# Side-chain substitutions in a minibinder against TonB

Target, the energy transducer TonB from Bacteroidales: MQQYLLTSSGRIIITMILALLATGAQAQFRRVITYQTVVGGNRIVDKEAFTFDSVDEEPHFPGGDGAMMKFINRERRYPAEAFDAGVQGRVLCSFIVNSDGSISNAEVLRGVEDSLNREALRIIGRMPRWVAGKIGESKVPVYCILAIPFRL

Starting binder, 89 residues: SVEATKEKMDSLNEEQLKKYGEAQAKKSNFYYKEAKENGEKISDELKKALEDVLKAADEAYFNDPKDQKKALEKQKEAILKFLEARDKQ

A model of the two together, with the target as the first chain:
Amino acid sequence: MQQYLLTSSGRIIITMILALLATGAQAQFRRVITYQTVVGGNRIVDKEAFTFDSVDEEPHFPGGDGAMMKFINRERRYPAEAFDAGVQGRVLCSFIVNSDGSISNAEVLRGVEDSLNREALRIIGRMPRWVAGKIGESKVPVYCILAIPFRL
Amino acid sequence: SVEATKEKMDSLNEEQLKKYGEAQAKKSNFYYKEAKENGEKISDELKKALEDVLKAADEAYFNDPKDQKKALEKQKEAILKFLEARDKQ
């Protein structure tokens, strides 16, 4: 279902909104983005996620960065056309880690070339649930950026 | 500030600097994407500075440990150039 991924990932609209959150005796400003997602199979709704640098605890792959790199290395299939051409680099991707740890709205922010870009998105799409980000003790949706390496 | 960022980076060991530089590359790319989506004018200087930050982060990631020192110095310079270009916007 290629249309599903394009619909979900191709509709991130970045709007800077200063969010005022009261924590203890002080209000705090937090940055959010607005993005579109599909619910109920075909209804498009606007949602908000905090930027990765505006939460108290960033979301992370279960087991941490080491486990994430093991997963990426095990999952990665170097596309033949890129391998034969000697193309390498890091594909910079963004996605939402939802408050339940699920990943949605993955897209390429800075690509290397088409075959590597598609493989990076495929790898992200196979990830397990992440540990959700937090503000205080509350799990919140977070806009994340991750570089997927392709090294020969 | 640019000066504060320089002092921060100069205080870090190589492992710390590599992690800091990776975080700065992600923030720089996020700033660029945000500005572009909001319809802000993006100077050629800022676009090149971002490309240099991302390239230096890639070099720091892919290089052998013996080349790491040079890659990290390039990364510091690229980060500072990006911040200067951002401040001009």
């Amino acid at each position: 279902m290629q249309q599903y991924l394009l619909t979900s990932s191709g509709r991130i609209i970045i709007t800077m909104i200063l969010a005022l959150l009261a924590t203890g005796a002080q209000a705090q400003f937090r940055r959010v983005i607005t993005y579109q997602t599909v619910v109920g199979g075909n209804r498009i709704v606007d949602k908000e996620a905090f930027t990765f640098d505006s939460v108290d605890e960033e979301p992370h792959f279960p087991g941490g960065d080491g486990a994430m790199m093991k997963f990426i290395n095990r999952e990665r299939r170097y596309p033949a056309e890129a391998f034969d051409a000697g193309v390498q680099g890091r594909v910079l991707c963004s996605f939402i880690v939802n408050s339940d740890g699920s990943i949605s709205n993955a897209e390429v922010l800075r690509g290397v070339e088409d075959s590597l870009n598609r493989e990076a998105l495929r790898i992200i799409g196979r990830m397990p649930r992440w540990v959700a980000g937090k503000i205080g003790e509350s799990k919140v949706p977070v806009y994340c950026i991750l570089a997927i390496p392709f090294r020969l | 500030s640019v000066e504060a960022t320089k002092e921060k980076m100069d205080s870090l060991n190589e492992e710390q600097l590599k992690k800091y530089g990776e975080a700065q590359a992600k923030k720089s790319n996020f700033y660029y994407k945000e500005a572009k989506e909001n319809g802000e004018k993006i100077s050629d200087e800022l676009k090149k500075a971002l490309e240099d930050v991302l390239k230096a982060a890639d070099e720091a990631y892919f290089n052998d440990p013996k080349d790491q020192k040079k890659a990290l110095e390039k990364q510091k310079e690229a980060i500072l150039k990006f911040l200067e270009a951002r401040d001009k916007q």

The site consists mainly of target strands and loops, met by two binder helices. Helix 2 lies against a largely hydrophobic surface that includes target F52, L92, Y143 and I145. Helix 3 faces a basic patch formed by target R90, R110 and R151.

All structures and binding outcomes here are computed, with no affinity measurements behind them. Each candidate is built on the current lead, initially the starting binder, and compared with it. Residues belong to the binder unless marked as the target's.

## 1. D58→E and F62→E

With D58→E and F62→E, the binder likely ranks far below the current lead. On helix 3, D58 forms salt bridges with target R90 and R110, while F62 rests against target G89, R90, F150 and R151. The candidate has no reliable pose. Losing the aromatic packing is a plausible cause, but the two effects cannot be separated.

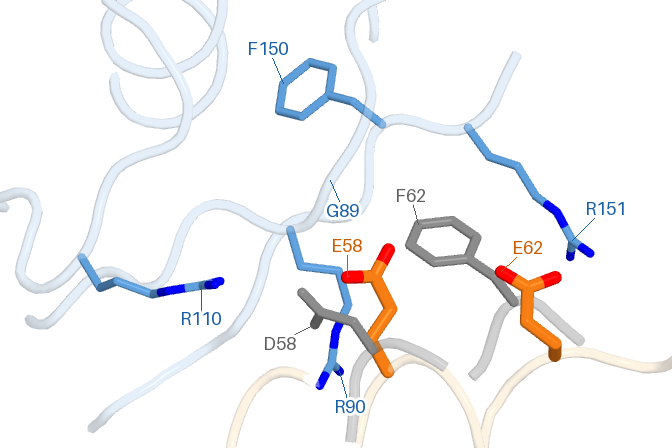
D58→E and F62→E overlaid on the lead's pose near target R90, R110 and R151, with old side chains gray, new ones orange and target residues blue. The close-ups each come from a single predicted structure, whose polar contacts are dashed; the text follows the consensus of the predictions, so the two can differ.

## 2. E37→R

E37→R is expected to weaken binding. E37, on helix 2, only grazes target I14, and the arginine variant cannot be placed confidently. So slight a contact does not explain the cost of reversing the charge.

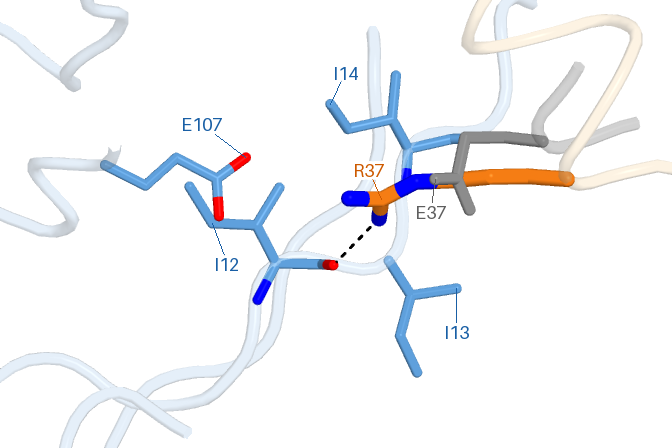
E37→R beside target I12, I13, I14 and E107.

## 3. K27→Q

K27→Q likely makes the binder looser than the current lead. K27 on helix 2 lies against target F52, whereas the glutamine variant's pose is uncertain. Lysine's longer hydrocarbon stem may suit the ring better, or its charge may matter.

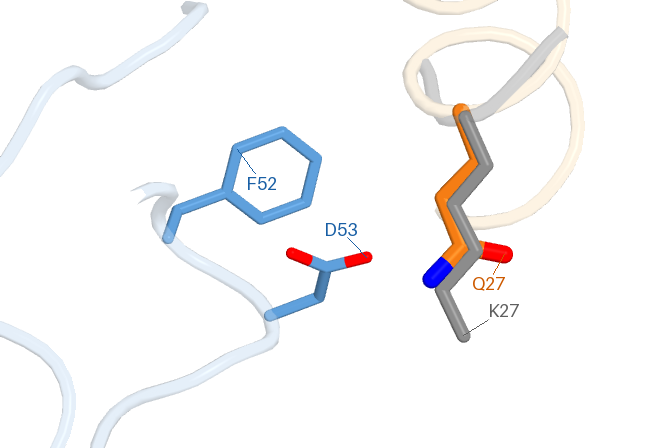
K27→Q beside target F52 and D53.

## 4. D58→L and F62→Y

Under D58→L and F62→Y, predicted binding is far worse. Leucine cannot form aspartate's salt bridges to target R90 and R110, and tyrosine adds a hydroxyl to a packed ring. No dependable pose emerges, and either change could be responsible.

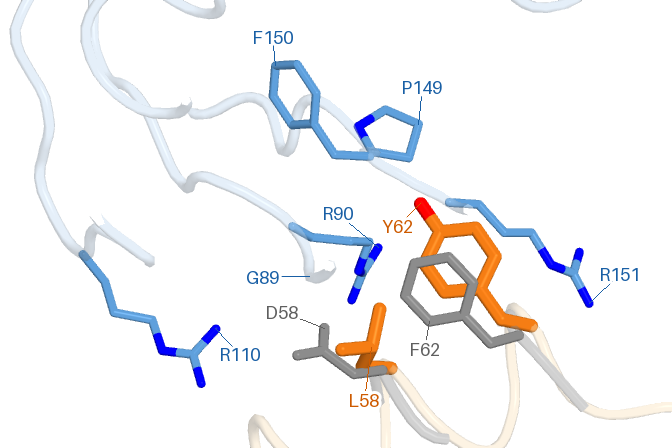
D58→L and F62→Y overlaid on the lead's pose near target R90, R110, F150 and R151.

## 5. L54→Y

With L54→Y, computed affinity is neither clearly raised nor lowered. L54 on helix 3 leans on target R110. Tyrosine keeps that contact and reaches target L92. Elsewhere, F62 gains target Q88 and F30 loses target I145, so the changes may offset each other. Leucine stays.

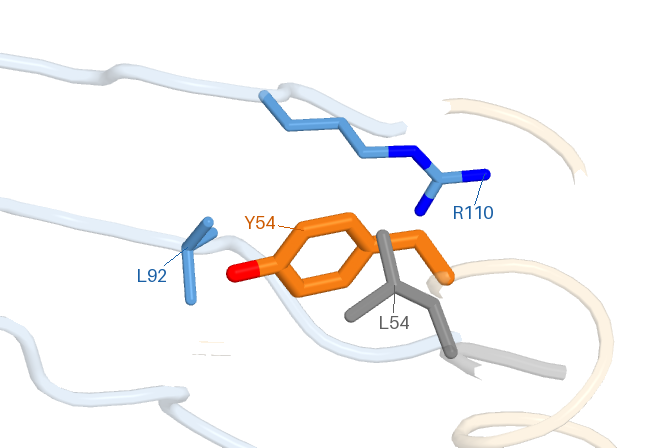
L54→Y beside target L92 and R110.

## 6. F30→L

After F30→L, modelled binding improves greatly. F30 on helix 2 contacts target I33, T51, Y143 and I145. Leucine retains target T51 and Y143 and trades the others for target F52, which K26 now touches too. A smaller hydrophobic side chain may let the helix settle against that ring. This candidate becomes the lead.

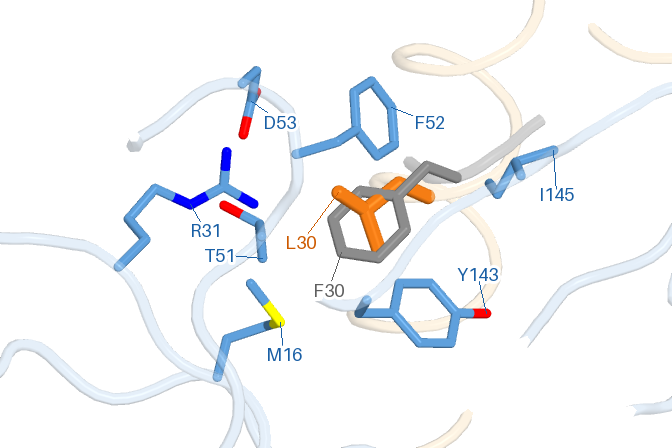
F30→L among target T51, F52, Y143 and I145.

## 7. E51→R

With E51→R, the binder likely ranks far below the current lead. E51 on helix 3 forms a salt bridge with target R110 in this lead. Arginine would bring like charges together, so repulsion is a reasonable inference, though there is no trustworthy pose to confirm it.

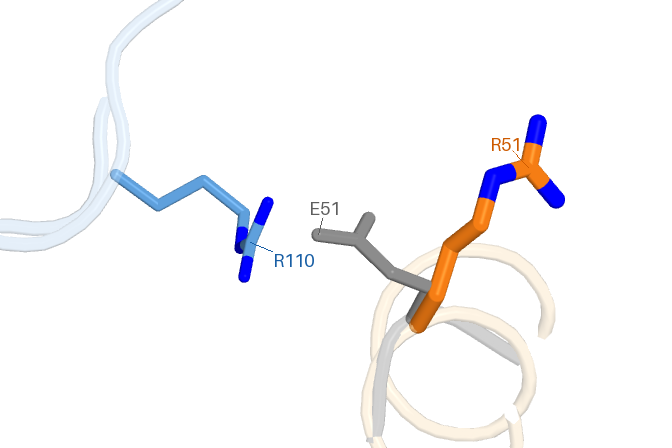
E51→R overlaid on the lead's pose beside target R110.

## 8. E34→W and D58→Q

E34→W with D58→Q is expected to weaken binding sharply. E34 on helix 2 touches target M16 and pairs with target R31, while D58 pairs with target R90. The candidate's placement is unresolved. Each helix loses an acid that met an arginine, and either loss, or tryptophan's bulk, may contribute.

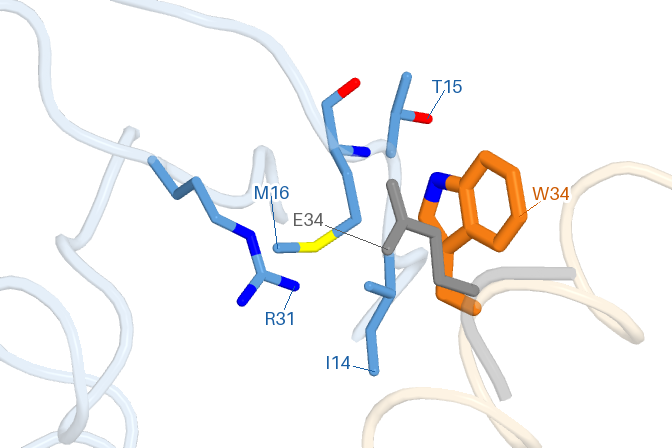
E34→W overlaid on the lead's pose near target I14, T15, M16 and R31.

## 9. A23→R

A23→R likely makes the binder tighter than the current lead. A23 on helix 2 has no lasting target contact. Arginine reaches target F52 and forms a salt bridge with target E58, apparently using both its long stem and its charged tip. R23 is carried forward.

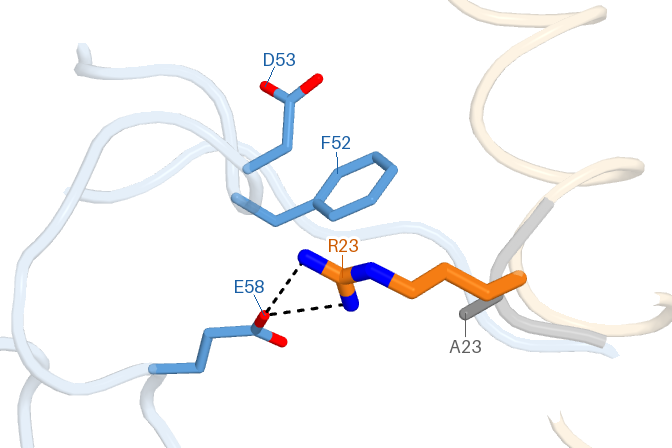
A23→R beside target F52, D53 and E58.

## 10. E22→M and E51→D

Under E22→M and E51→D, predicted binding is much worse. Methionine removes the salt bridge from E22, on helix 2, to target R90. Aspartate keeps the charge of E51, which has no persistent contact in this lead. That points toward position 22, but the pose is uncertain and neither substitution is tested alone.

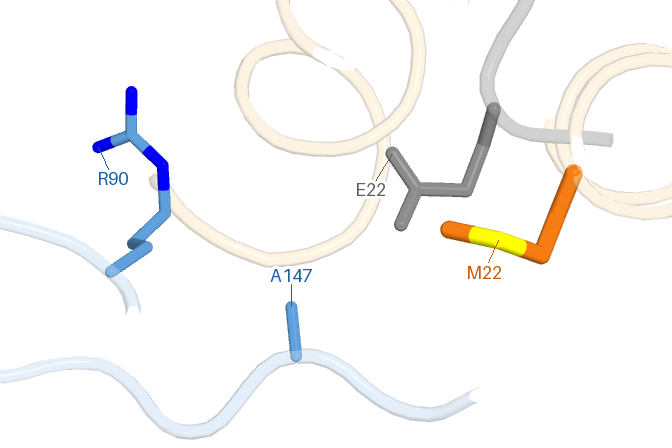
E22→M beside target R90 and A147.

## 11. A57→S

With A57→S, computed affinity stays about level. Alanine and serine both merely brush target R90 from helix 3, so the hydroxyl seems to add little. F62 gains contact with target F150 without evident benefit, and alanine stays.

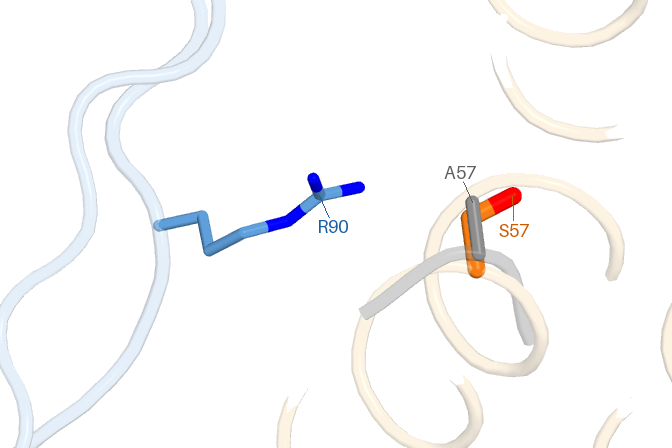
A57→S beside target R90.

## 12. L54→Y

After L54→Y, now on a lead carrying L30 and R23, modelled binding deteriorates. Tyrosine again contacts target L92 and R110, but this lead's backbone hydrogen bond between L54 and target R110 disappears. So does the packing of N29 against target L92 and of D58 against target R90.

These losses may outweigh E51's regained bridge to target R110 and F62's added contacts with target Q88 and F150. A substitution tolerated in one background can be costly in another.

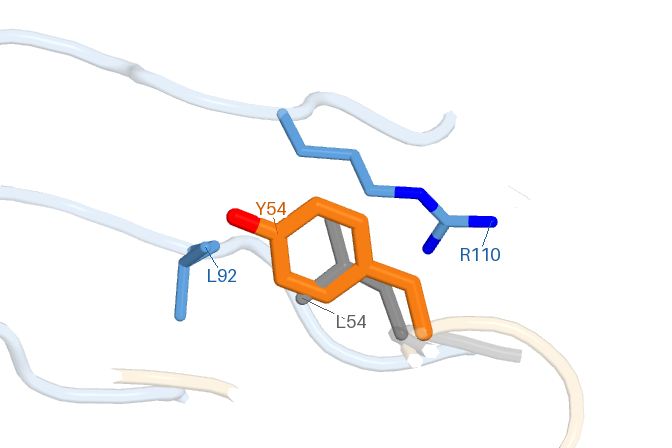
L54→Y with target L92 and R110.

## 13. N29→A and K33→T

With N29→A and K33→T, the binder likely ranks above the current lead. On helix 2, N29 sits against target L92, while K33 contacts target I33 and Y143 and pairs with target E107. The smaller replacements only skim the surface, A29 at target L92 and I145, and T33 at target I12, L109 and Y143.

These lighter contacts do not explain the gain, though removing an amide and a charge from a hydrophobic surface might help. Both substitutions enter the lead, and neither can be credited alone.

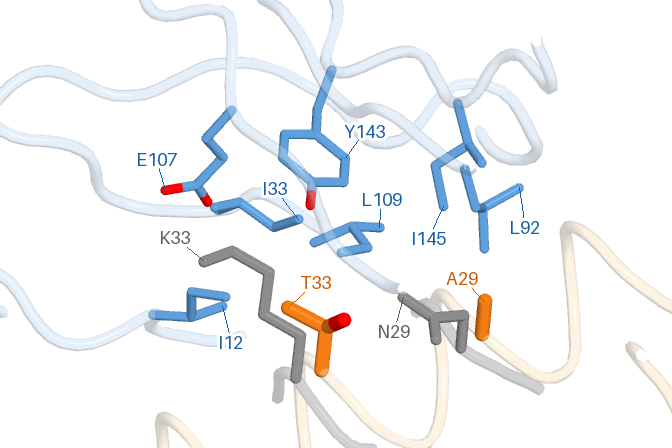
N29→A and K33→T near target L92, E107, L109, Y143 and I145.

## 14. Q24→A and G39→N

Q24→A with G39→N is expected to leave binding much as it is. Neither position 24 on helix 2 nor loop position 39 steadily engages the target, before or after. K27 picks up target D53, but the lead is unchanged.

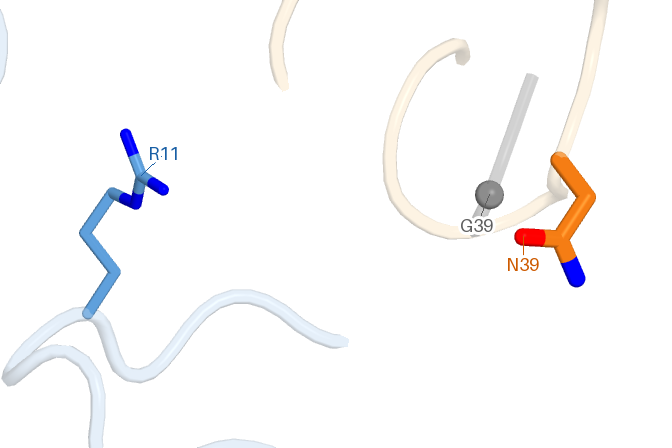
G39→N with target R11.

## 15. A29→M and N38→V

A29→M with N38→V likely makes the binder neither tighter nor looser. Methionine extends onto target L92, L109 and I145. Valine, also on helix 2, gives up N38's faint contacts with target I12, I13 and I14, and F62 loses target P149. The added hydrophobic packing brings no apparent net gain in this pair, which is not kept.

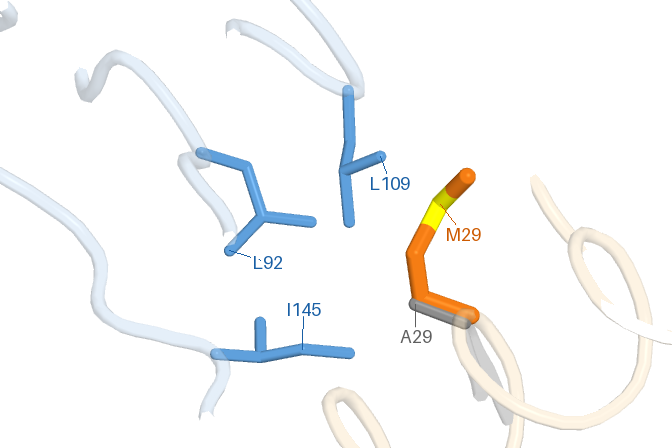
A29→M beside target L92, L109 and I145.

## 16. L54→E

Under L54→E, predicted binding is worse. Leucine's packing against target L92 and R110 gives way to a salt bridge with the same arginine. F62 loses target P149, although L30 and E37 gain target I33 and E37 hydrogen-bonds to the backbone of target T34. Leucine's nonpolar fit may be worth more here than another charge pair.

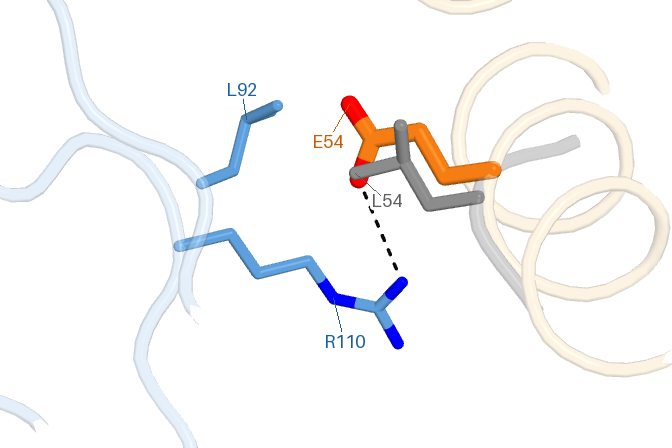
L54→E beside target L92 and R110.

## 17. K26→E

With K26→E, computed affinity is essentially unchanged. K26 on helix 2 contacts target F52 and I145 and hydrogen-bonds to the latter's backbone. Glutamate keeps only target F52, while F62 exchanges target P149 for target F150. The positive charge and hydrogen bond appear dispensable, but lysine stays.

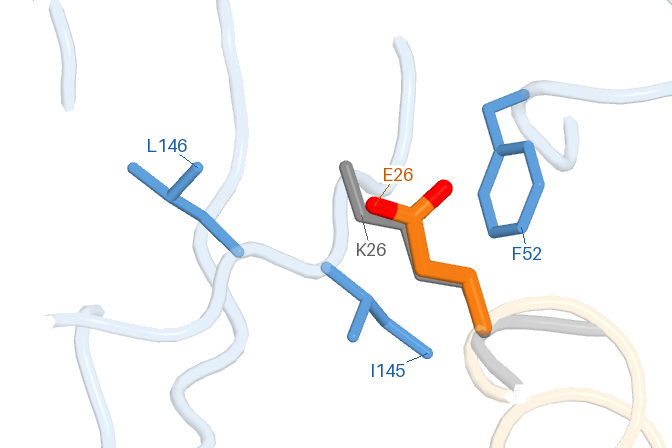
K26→E beside target F52, I145 and L146.

## 18. N38→W and A57→E

After N38→W and A57→E, modelled binding declines. Tryptophan, like asparagine, makes only glancing contacts, here with target I14 and T15. Glutamate replaces alanine's light touch on target R90 with a salt bridge and a backbone hydrogen bond.

L54 and Y61 gain backbone hydrogen bonds with target R110 and R151 respectively, and F62 shifts from target P149 to target F150. However, E22 loses its bridge to target R90. The two acids may compete for that arginine, though a cost from tryptophan cannot be excluded.

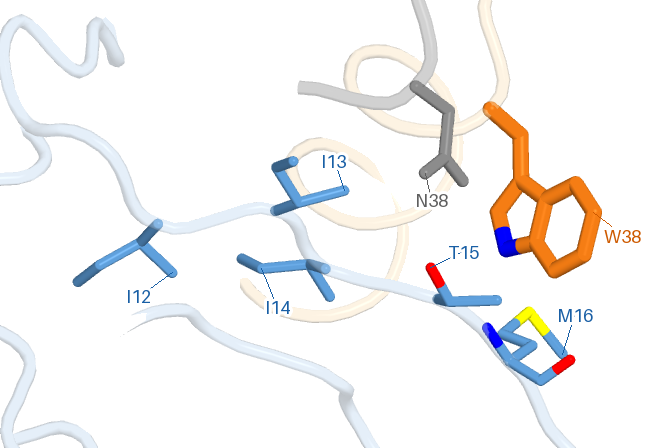
N38→W beside target residues I12 through M16.

## The resulting design

The best design carries A23→R, N29→A, F30→L and K33→T, and is predicted to bind far better than the start, with a confidently modelled interface.

Final sequence: SVEATKEKMDSLNEEQLKKYGERQAKKSALYYTEAKENGEKISDELKKALEDVLKAADEAYFNDPKDQKKALEKQKEAILKFLEARDKQ

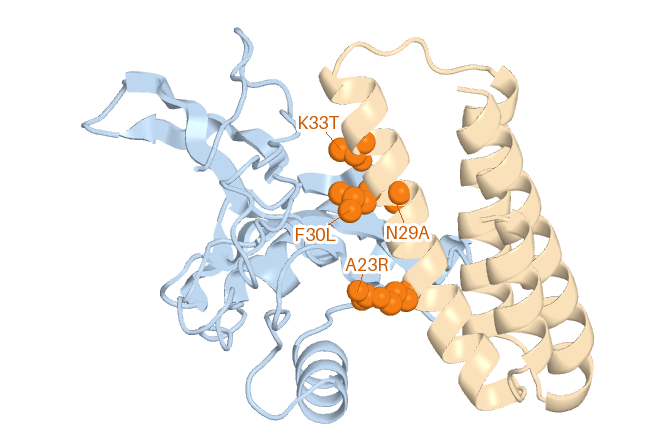
The final complex, with the target pale blue, the binder pale orange and the side chains that differ from the start as orange spheres.

## What this target wants from a binder

On helix 2, the predictions favor a cluster around target F52, made of R23, K26, K27 and L30. Leucine is strongly preferred to phenylalanine at 30, and arginine at 23 adds both packing and a salt bridge to target E58. Position 27 prefers lysine to glutamine, while 26 tolerates glutamate. Alanine at 29 and threonine at 33 are favored as a pair.

On helix 3, they favor leucine at 54, against target L92 and R110, and retain aromatic Y61 and F62 near target R90 and P149. Acids meet the target's arginines: E22 and D58 at target R90, D58 also at target R110, E34 at target R31, and loop residue D64 at target R151. Support for E22, E34, D58 and F62 comes from paired substitutions, and Y61 and D64 are never varied.

The predictions argue against arginine at 37 or 51, against glutamate or tyrosine at 54, and, less directly, against removing those acids or altering F62. Extra contacts alone are a poor guide to predicted binding, especially when they displace existing ones.